# Reading the interface of a Pep a2 minibinder through its mutants

Target, Pep a2: MHQATPRYYHVTVRPAPERVGQVQRIMAAHLRYWGLERLTPSTTRGLGLLMELAVQGSPDARIEIEAWWNGQQLINAVSYETPVGAAAHELPLRCSQIAEMSDGWGSCTRRAQHLVWFALRSRIDDHEVLVAKRPAPTASEALGVPRAVLSRPGADGVPARAGAAS

Starting minibinder, 64 residues: MKIEIDKEKIPKKFKKLVKFLVEIFIEGFSKGKITAYFEDKFTIVEYYDENGELVMRIDFEELN

Predicted structure:
């Protein structure tokens, strides 16, 4: 008997250091339930890289995490307060690591919010490719950020391999 | 910790996942309130601290 698998997941959380591990565990639980547990190591590593910067934001800020399965790739997005100071210098290095571990990535800054997304491909054993064409947008559309995760890495949203973002 | 789960409205297929998410919240937070409910296609699990402030919200949906 086949089990229906939701394709969209969203978390809103306040900045605090303890949130990194909590978000990773919550995401791992969802991936296990959705039958995507082979993507958990890469997903939680990428989320950790971004969340460690995101939790340094103001206490009244909000961190938005989205995960979307389109039948071929798991797309993860983290939106958070734009880093300043030391954290801003560290962001390009972490995006480099995201770029190396992912099958696609991008970033965008609008006003005081910064969004980074990354995509992870899975083998297509049981699912039809490209059936799901749209995620359920929350953070990225609310911020007016271009949907670089869905448009195309490397063209108009210029993937910044070294942290440059469109 | 106060726990309020609207069991009648949460889809049967998600009851185990909701229970697991609630357990993660209990493990990570000592006091406050956890709510779980279904609204507008979304299954929602939330944690509010002692002051009633929303600290974490998880929402997910089924696609058919």
């Amino acid at each position: 008997m086949h089990q229906a698998t939701p394709r969209y997941y969203h978390v809103t959380v306040r900045p605090a250091p303890e949130r990194v591990g909590q978000v990773q565990r919550i995401m791992a639980a969802h991936l296990r339930y959705w039958g995507l547990e082979r993507l958990t190591p890469s997903t939680t590593r990428g989320l950790g890289l971004l969340m460690e910067l995101a939790v340094q934001g103001s206490p009244d800020a909000r961190i938005e995490i989205e995960a979307w399965w389109n039948g071929q790739q798991l797309i993860n997005a983290v939106s958070y307060e734009t880093p300043v100071g030391a954290a801003a210098h560290e962001l390009p290095l972490r995006c480099s690591q995201i770029a190396e571990m992912s099958d696609g990535w991008g970033s965008c800054t609008r006003r005081a919010q910064h969004l980074v997304w990354f995509a992870l491909r899975s083998r297509i054993d049981d699912h039809e490719v490209l059936v799901a064409k749209r995620p359920a947008p929350t953070a990225s559309e609310a911020l007016g950020v271009p949907r670089a995760v869905l448009s195309r890495p490397g063209a108009d949203g210029v993937p910044a391999r070294a942290g440059a973002a469109s | 910790m106060k726990i309020e789960i609207d069991k009648e409205k949460i889809p049967k297929k998600f009851k185990k996942l909701v229970k697991f998410l609630v357990e993660i919240f209990i493990e990570g937070f000592s006091k406050g309130k956890i709510t779980a409910y279904f609204e507008d296609k979304f299954t929602i699990v939330e944690y509010y601290d002692e002051n009633g402030e929303l600290v974490m919200r998880i929402d997910f949906e089924e696609l058919n």

The site on Pep a2 combined an exposed β-strand with a neighboring helix. Binder strand 4 paired with the target strand, with Val55, Arg57, Asp59 and Glu61 making backbone hydrogen bonds to target Arg14, Thr12, His10 and Tyr8, respectively. Binder helix 1 lay against target Arg25, Ile26, Ala29, His30 and Tyr33.

All structures and binding effects described here were computed, and only experiments could confirm them. Each mutant was made from, and compared with, the current lead, which at first was the starting design.

## 1. Met56→Tyr and Asp59→Thr

The mutant carrying Met56→Tyr and Asp59→Thr was predicted to bind far more weakly. On strand 4, Met56 had rested against target Val13 and Ile26, while Asp59 had hydrogen-bonded to target His10. No reliable bound structure emerged. A rigid ring may not fit where flexible methionine did, but this pair alone could not separate the two effects.

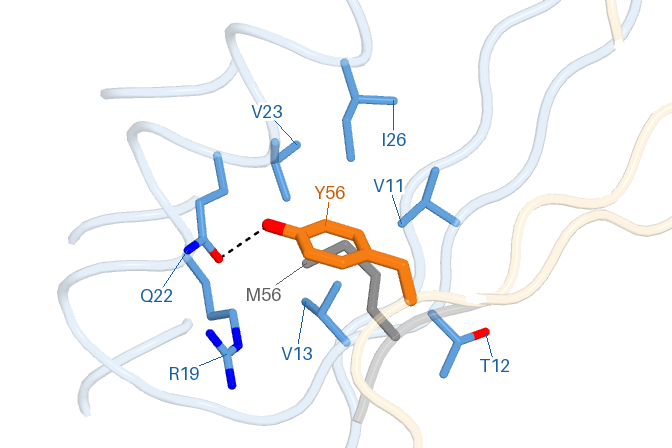
Met56→Tyr near target Val11, Val13 and Ile26, with the old side chain gray, the new one orange and target residues blue. These views use one predicted model apiece and draw its polar contacts as dashes; only those that persist from model to model count as bonds in the text.

## 2. Ile24→Glu and Arg57→His

Together, Ile24→Glu and Arg57→His left predicted binding about the same, and neither was kept. Ile24, on helix 1, had touched target Arg25 and Ile26. Glutamate gave up Ile26 and formed a salt bridge with Arg25, while binder Glu27 lost its own, suggesting that one ion pair simply replaced another. On strand 4, His57 preserved the backbone bond to target Thr12.

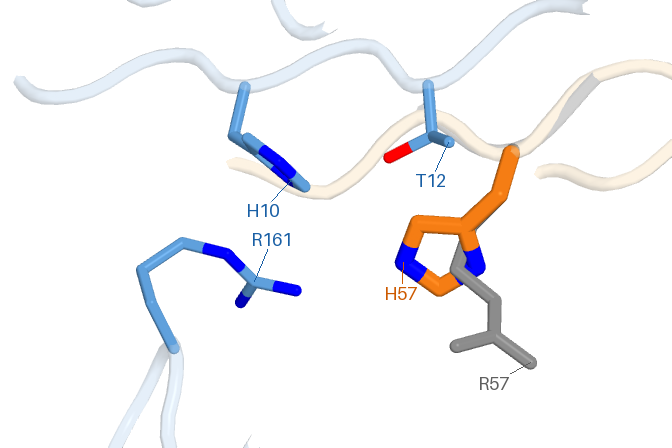
Arg57→His near target His10, Thr12 and Arg161, with the old binder superimposed on the new pose.

## 3. Phe29→Tyr

Phe29→Tyr was expected to hurt binding. This loop phenylalanine had leaned on target Arg19 and Gln22, and the mutant could not be placed with confidence. Tyrosine adds only a hydroxyl, which may have lacked room or a hydrogen-bond partner.

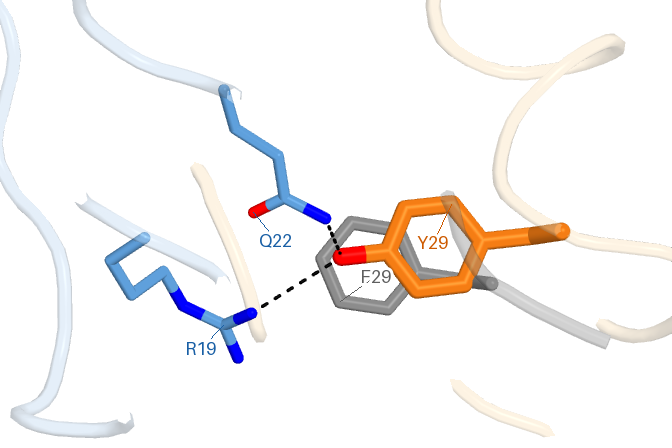
Phe29→Tyr beside target Arg19 and Gln22.

## 4. Ile24→Val

With Ile24→Val, the binder was predicted to bind more weakly. Its position became uncertain, leaving the fate of the helix 1 contacts with target Arg25 and Ile26 unknown. Since the longer glutamate had been tolerated in mutant 2, reach may matter more here than hydrophobicity alone.

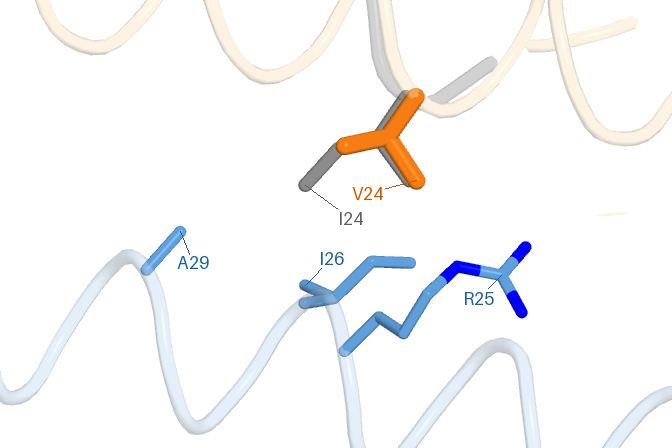
Ile24→Val beside target Arg25, Ile26 and Ala29.

## 5. Ile58→Gln

Ile58→Gln made little difference to predicted binding, so the current lead stayed. Isoleucine had extended from strand 4 to target Tyr9, Val11 and Ile26. Glutamine retained the latter two and added a hydrogen bond to target His30, which plausibly offset losing Tyr9.

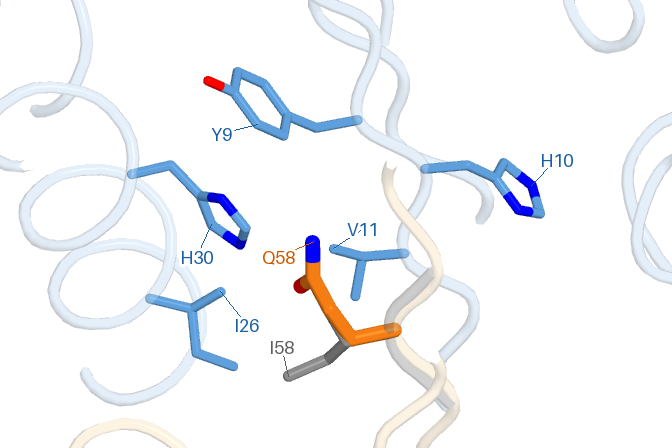
Ile58→Gln among target Tyr9, Val11, Ile26 and His30, with the old binder overlaid on the new pose.

## 6. Leu17→Ile

Weaker binding was predicted for Leu17→Ile. The helix 1 leucine had nestled against target His30 and Tyr33, whereas the mutant gave no dependable complex. Isoleucine is the same size but branches closer to the backbone, so side-chain shape probably mattered.

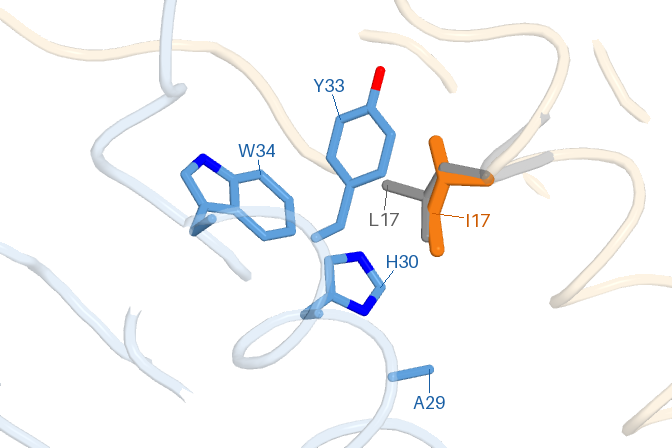
Leu17→Ile, overlaid on the earlier pose, near target His30 and Tyr33.

## 7. Leu17→Lys and Glu61→Gln

Combining Leu17→Lys with Glu61→Gln was expected to hurt binding. Leu17 had contacted target His30 and Tyr33, and Glu61 on strand 4 had paired with target Tyr8; the new contacts could not be established. Partly burying a charged lysine could be costly, although neither mutation was tested alone.

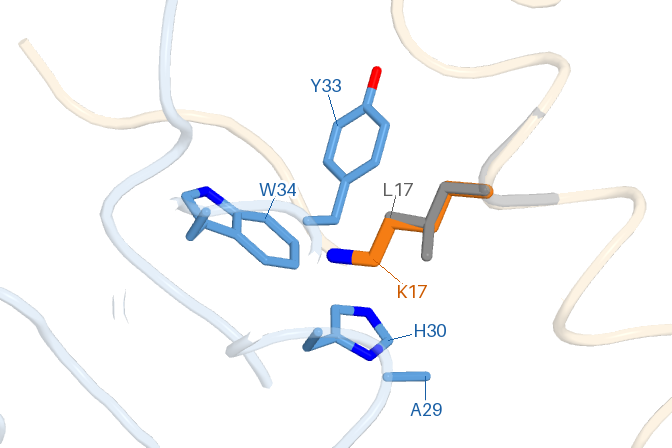
Leu17→Lys, placed on the earlier pose, near target Ala29, His30 and Tyr33.

## 8. Lys13→Glu

The charge reversal Lys13→Glu gave a mutant predicted to bind more weakly. Lys13, on helix 1, had been linked to target Tyr33 by a backbone hydrogen bond. That contact did not explain the result, and the mutant offered no trustworthy structure to inspect.

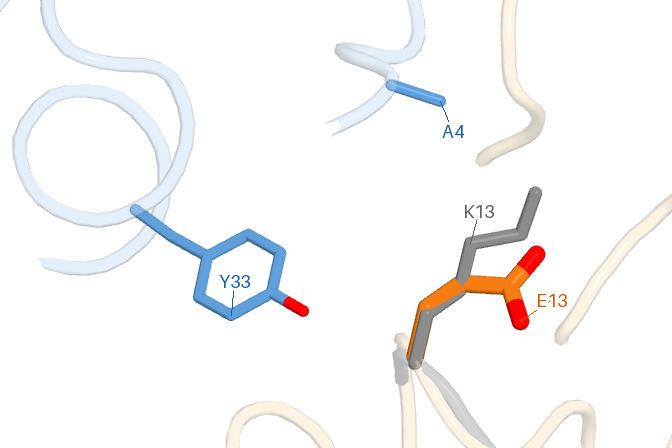
Lys13→Glu, superimposed on the earlier pose, with target Ala4 and Tyr33.

## 9. Ile58→Arg

Ile58→Arg was expected to hurt binding severely. Isoleucine had sat among target Tyr9, Val11 and Ile26, and no convincing arrangement was found with arginine. Because neutral glutamine had been tolerated, the likely problem was charge or extra length in this largely hydrophobic space.

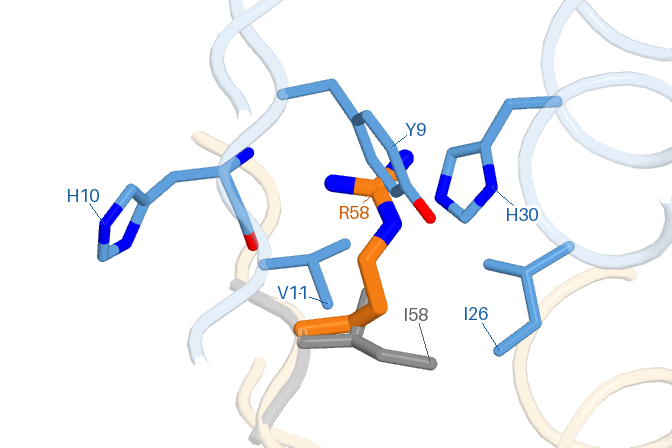
Ile58→Arg, set onto the earlier pose, among target Tyr9, Val11, Ile26 and His30.

## 10. Asp59→Thr

With Asp59→Thr alone, the binder was predicted to bind far more tightly, and this mutant became the current lead. Threonine kept the backbone bond to target His10 but lost aspartate's other contacts with it. Elsewhere, binder Leu17 gained contact with target Ala29, binder Leu21 with target Ile26, and binder Met56 with target Val11.

Threonine favors β-strands much more than aspartate does, so it may have steadied strand 4 and let the interface settle. The result also pointed to Met56→Tyr as the damaging mutation in mutant 1.

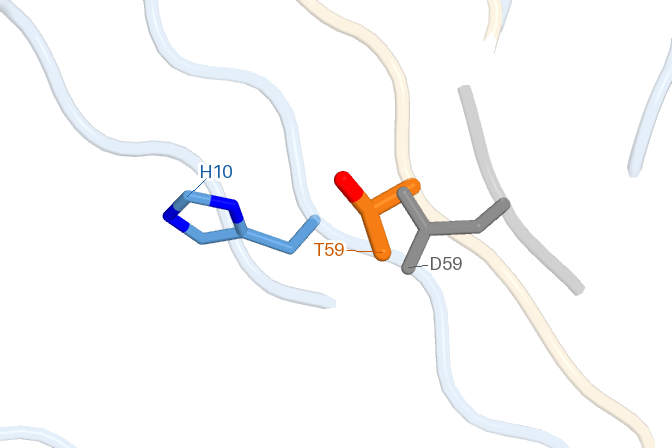
Asp59→Thr opposite target His10.

## 11. Phe60→Glu

Introduced into the Thr59 lead, Phe60→Glu was predicted to weaken binding greatly. The ring on strand 4 had lain against target Tyr9 and His30, and the mutant had no well-defined placement. In this sequence, glutamate apparently could not make up for the lost aromatic packing.

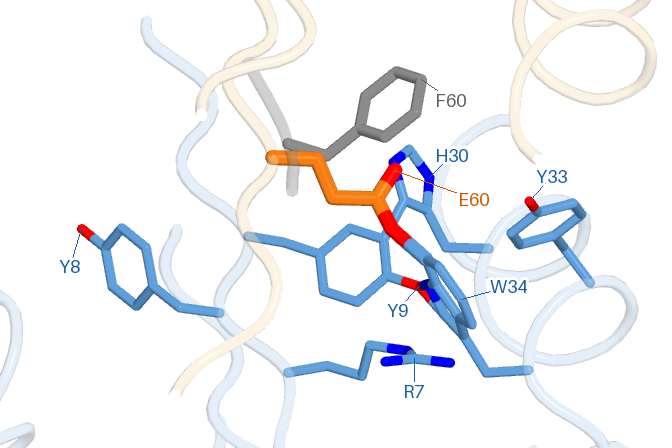
Phe60→Glu near target Arg7, Tyr9, His30, Tyr33 and Trp34.

## 12. Phe14→Ala and Phe20→Ala

Phe14→Ala and Phe20→Ala together were expected to help binding, and both were carried forward. These helix 1 rings had contacted target Tyr33 and Ala29, respectively, which the alanines only grazed. Binder Phe42 gained contact with target Tyr8, while binder Leu63 lost its packing against target Arg7 and Tyr8.

These changes did not readily explain the gain. Removing bulk may have let the helix sit more comfortably, but neither alanine could be credited separately.

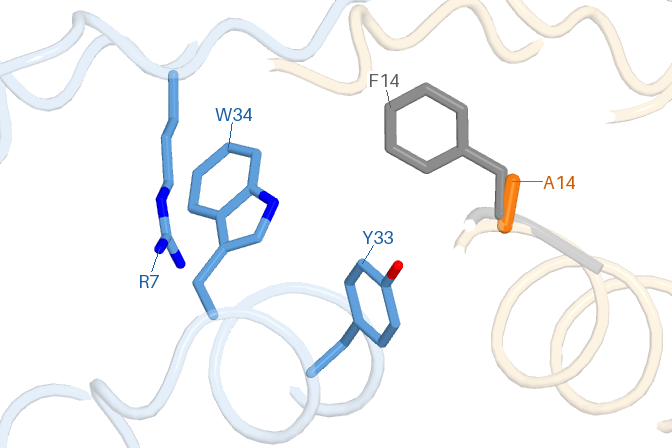
Phe14→Ala near target Arg7, Tyr33 and Trp34.

## 13. Glu62→Leu

The Glu62→Leu mutant was predicted to bind more weakly. On strand 4, Glu62 had both touched and hydrogen-bonded to target Tyr33. Leucine kept only the packing, and a backbone hydrogen bond between binder Leu54 and target Arg62 also disappeared. This position seemed to benefit from a polar group.

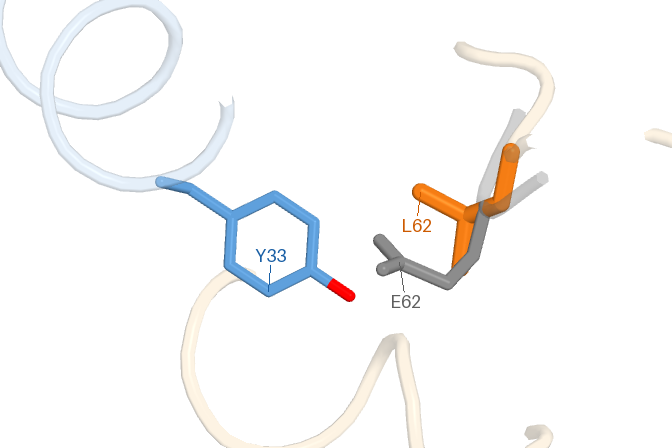
Glu62→Leu beside target Tyr33.

## 14. Phe60→Glu

Phe60→Glu, now made in the lead carrying Ala14 and Ala20, was predicted to tighten binding and was kept. Here Phe60 had contacted only target His30. Glutamate reached target Tyr9, His30, Tyr33 and Trp34, accepting a hydrogen bond from Trp34 and forming a salt bridge with target Arg7. Binder Glu62 also gained a hydrogen bond to target Thr5.

In exchange, binder Lys13 lost its bond to target Tyr33 and lay near the similarly charged Arg7, while binder Phe42 and Ile58 lost contact with target Tyr8 and Tyr9, respectively. Only the two alanines distinguished this sequence from mutant 11, so removing those rings may have let the carboxylate reach its partners. A mutation's effect can reverse when the surrounding sequence changes.

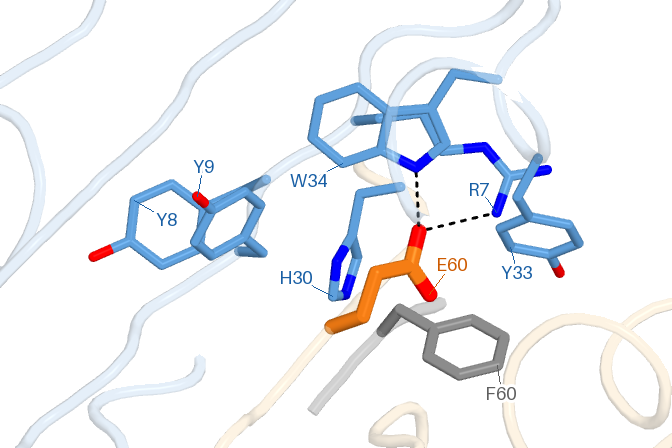
Phe60→Glu with target Arg7, Tyr9, His30, Tyr33 and Trp34.

## 15. Glu61→Leu

Predicted binding was essentially unchanged by Glu61→Leu, which was not retained. Both residues lay against target Tyr8 and made the same backbone bond with it, suggesting that this strand 4 position did not depend on charge.

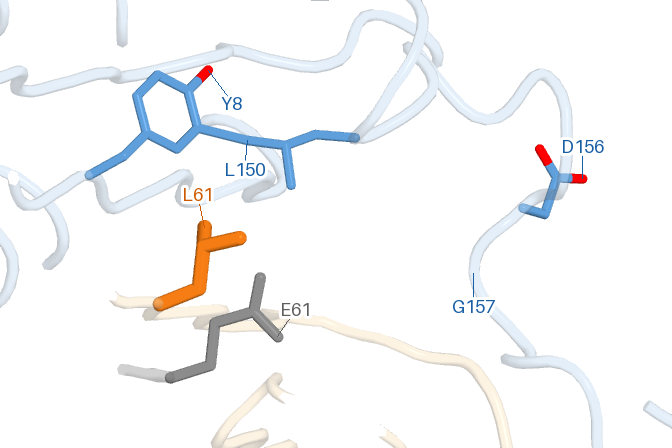
Glu61→Leu near target Tyr8, Leu150 and Asp156.

## 16. Leu17→Met and Asp40→Phe

Much weaker binding was predicted when Leu17→Met accompanied Asp40→Phe. Leu17 had fitted against target Ala29, His30 and Tyr33, while Asp40, in a loop, had no consistent target contact. The mutant complex was too uncertain to interpret. A preference for leucine's shape would agree with mutants 6 and 7, but the loop mutation could also have contributed.

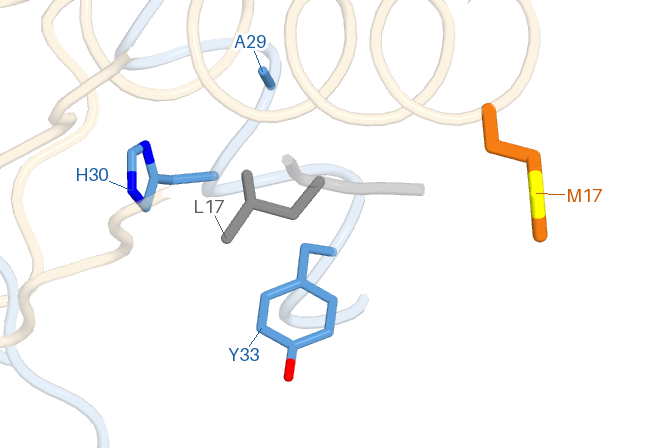
Leu17→Met, overlaid on the earlier pose, beside target Ala29, His30 and Tyr33.

## 17. Leu21→Glu and Glu39→Leu

The pair Leu21→Glu and Glu39→Leu was expected to hurt binding badly. Leu21 on helix 1 had covered target Ile26 and His30, whereas Glu39 on strand 2 had no lasting contact with the target. No clear binding mode remained. A carboxylate against hydrophobic Ile26 was a plausible cause, though it was not tested separately.

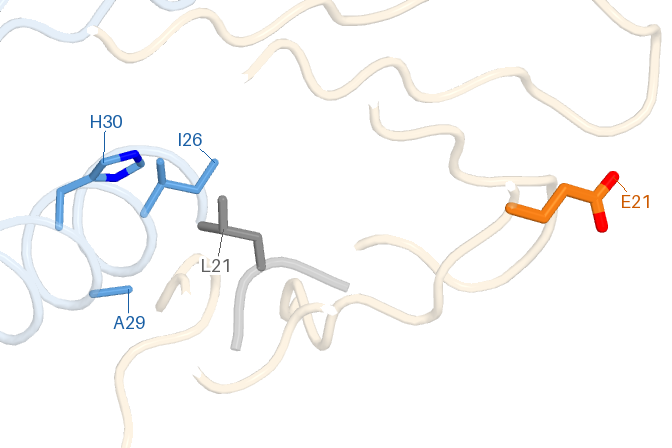
Leu21→Glu, placed on the earlier pose, near target Ile26, Ala29 and His30.

## 18. Phe42→Tyr and Glu60→Arg

With Phe42→Tyr and Glu60→Arg, the mutant was predicted to bind far more weakly. Phe42 on strand 3 no longer had a stable target contact, but Glu60 had bonded to target Arg7 and Trp34. Arginine could repel the first and cannot accept a hydrogen bond from the second. With two mutations and no reliable structure, this remained an inference.

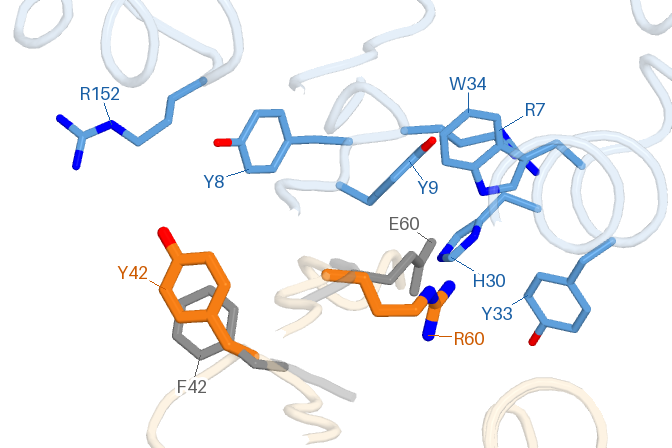
Glu60→Arg and Phe42→Tyr with target Arg7, Tyr8, Tyr9 and Trp34.

## 19. Leu63→Gly

Leu63→Gly was expected to hurt binding. Near the binder's C-terminus, Leu63 had made a backbone bond to target Pro6 and rested against Pro6, Arg7 and Tyr8. Glycine merely brushed the target, and the binder shifted. Binder Glu62 regained its bond to target Tyr33, but binder Glu60 lost its salt bridge to target Arg7 and its packing against Trp34. Leucine therefore appeared to anchor this end of the interface.

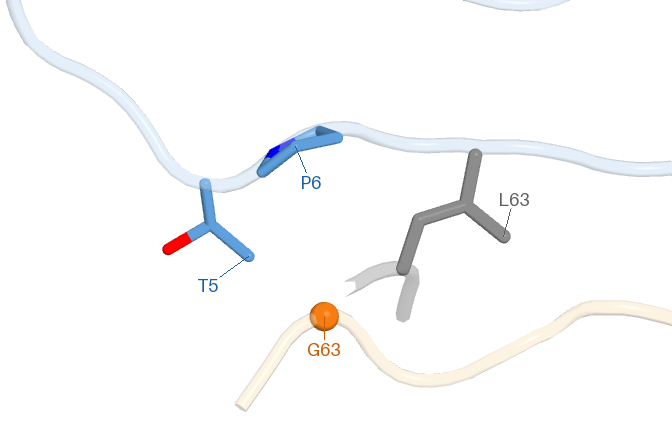
Leu63→Gly near target Thr5 and Pro6, with the old binder superimposed on the new pose.

## The final lead

The best design was mutant 14, carrying Phe14→Ala, Phe20→Ala, Asp59→Thr and Phe60→Glu. It had a confidently modelled interface and was predicted to bind far more tightly than the starting design.

Final sequence: MKIEIDKEKIPKKAKKLVKALVEIFIEGFSKGKITAYFEDKFTIVEYYDENGELVMRITEEELN

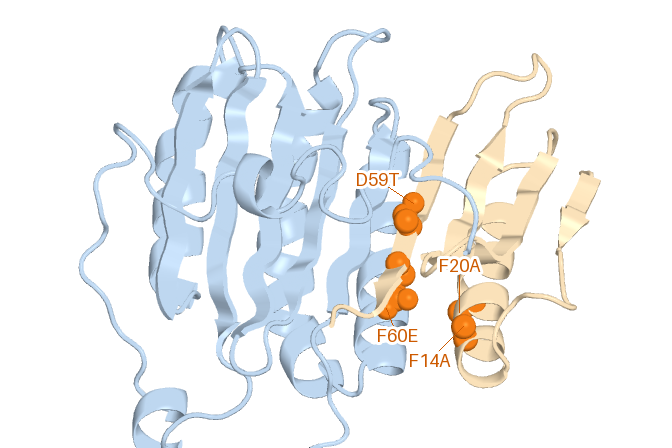
The final complex, with the target pale blue, the binder pale orange and side chains that differ from the start as orange spheres.

## What Pep a2 wants from a binder

The predictions favored a binder strand paired along target residues 8 to 14, with strand-forming threonine at binder position 59. Facing target Val11 and Ile26, they favored methionine at 56 and isoleucine or glutamine at 58. Positions 57 and 61, which paired through the backbone, appeared more permissive. Toward the binder's end, they favored a hydrogen-bonding Glu62, an anchoring Leu63, and Glu60 to meet target Arg7 and Trp34, although that glutamate helped only alongside Ala14 and Ala20.

Against the target helix, the preferred binder residues were hydrophobic Leu17, Leu21 and Phe29, with a side chain at 24 long enough to reach target Arg25. The predictions argued against tyrosine at binder positions 29 or 56, arginine at 58, glutamate at 13, valine at 24, isoleucine at 17, leucine at 62 and glycine at 63. Less certainly, since the evidence came from paired mutations, they also disfavored lysine or methionine at 17, glutamate at 21 and arginine at 60.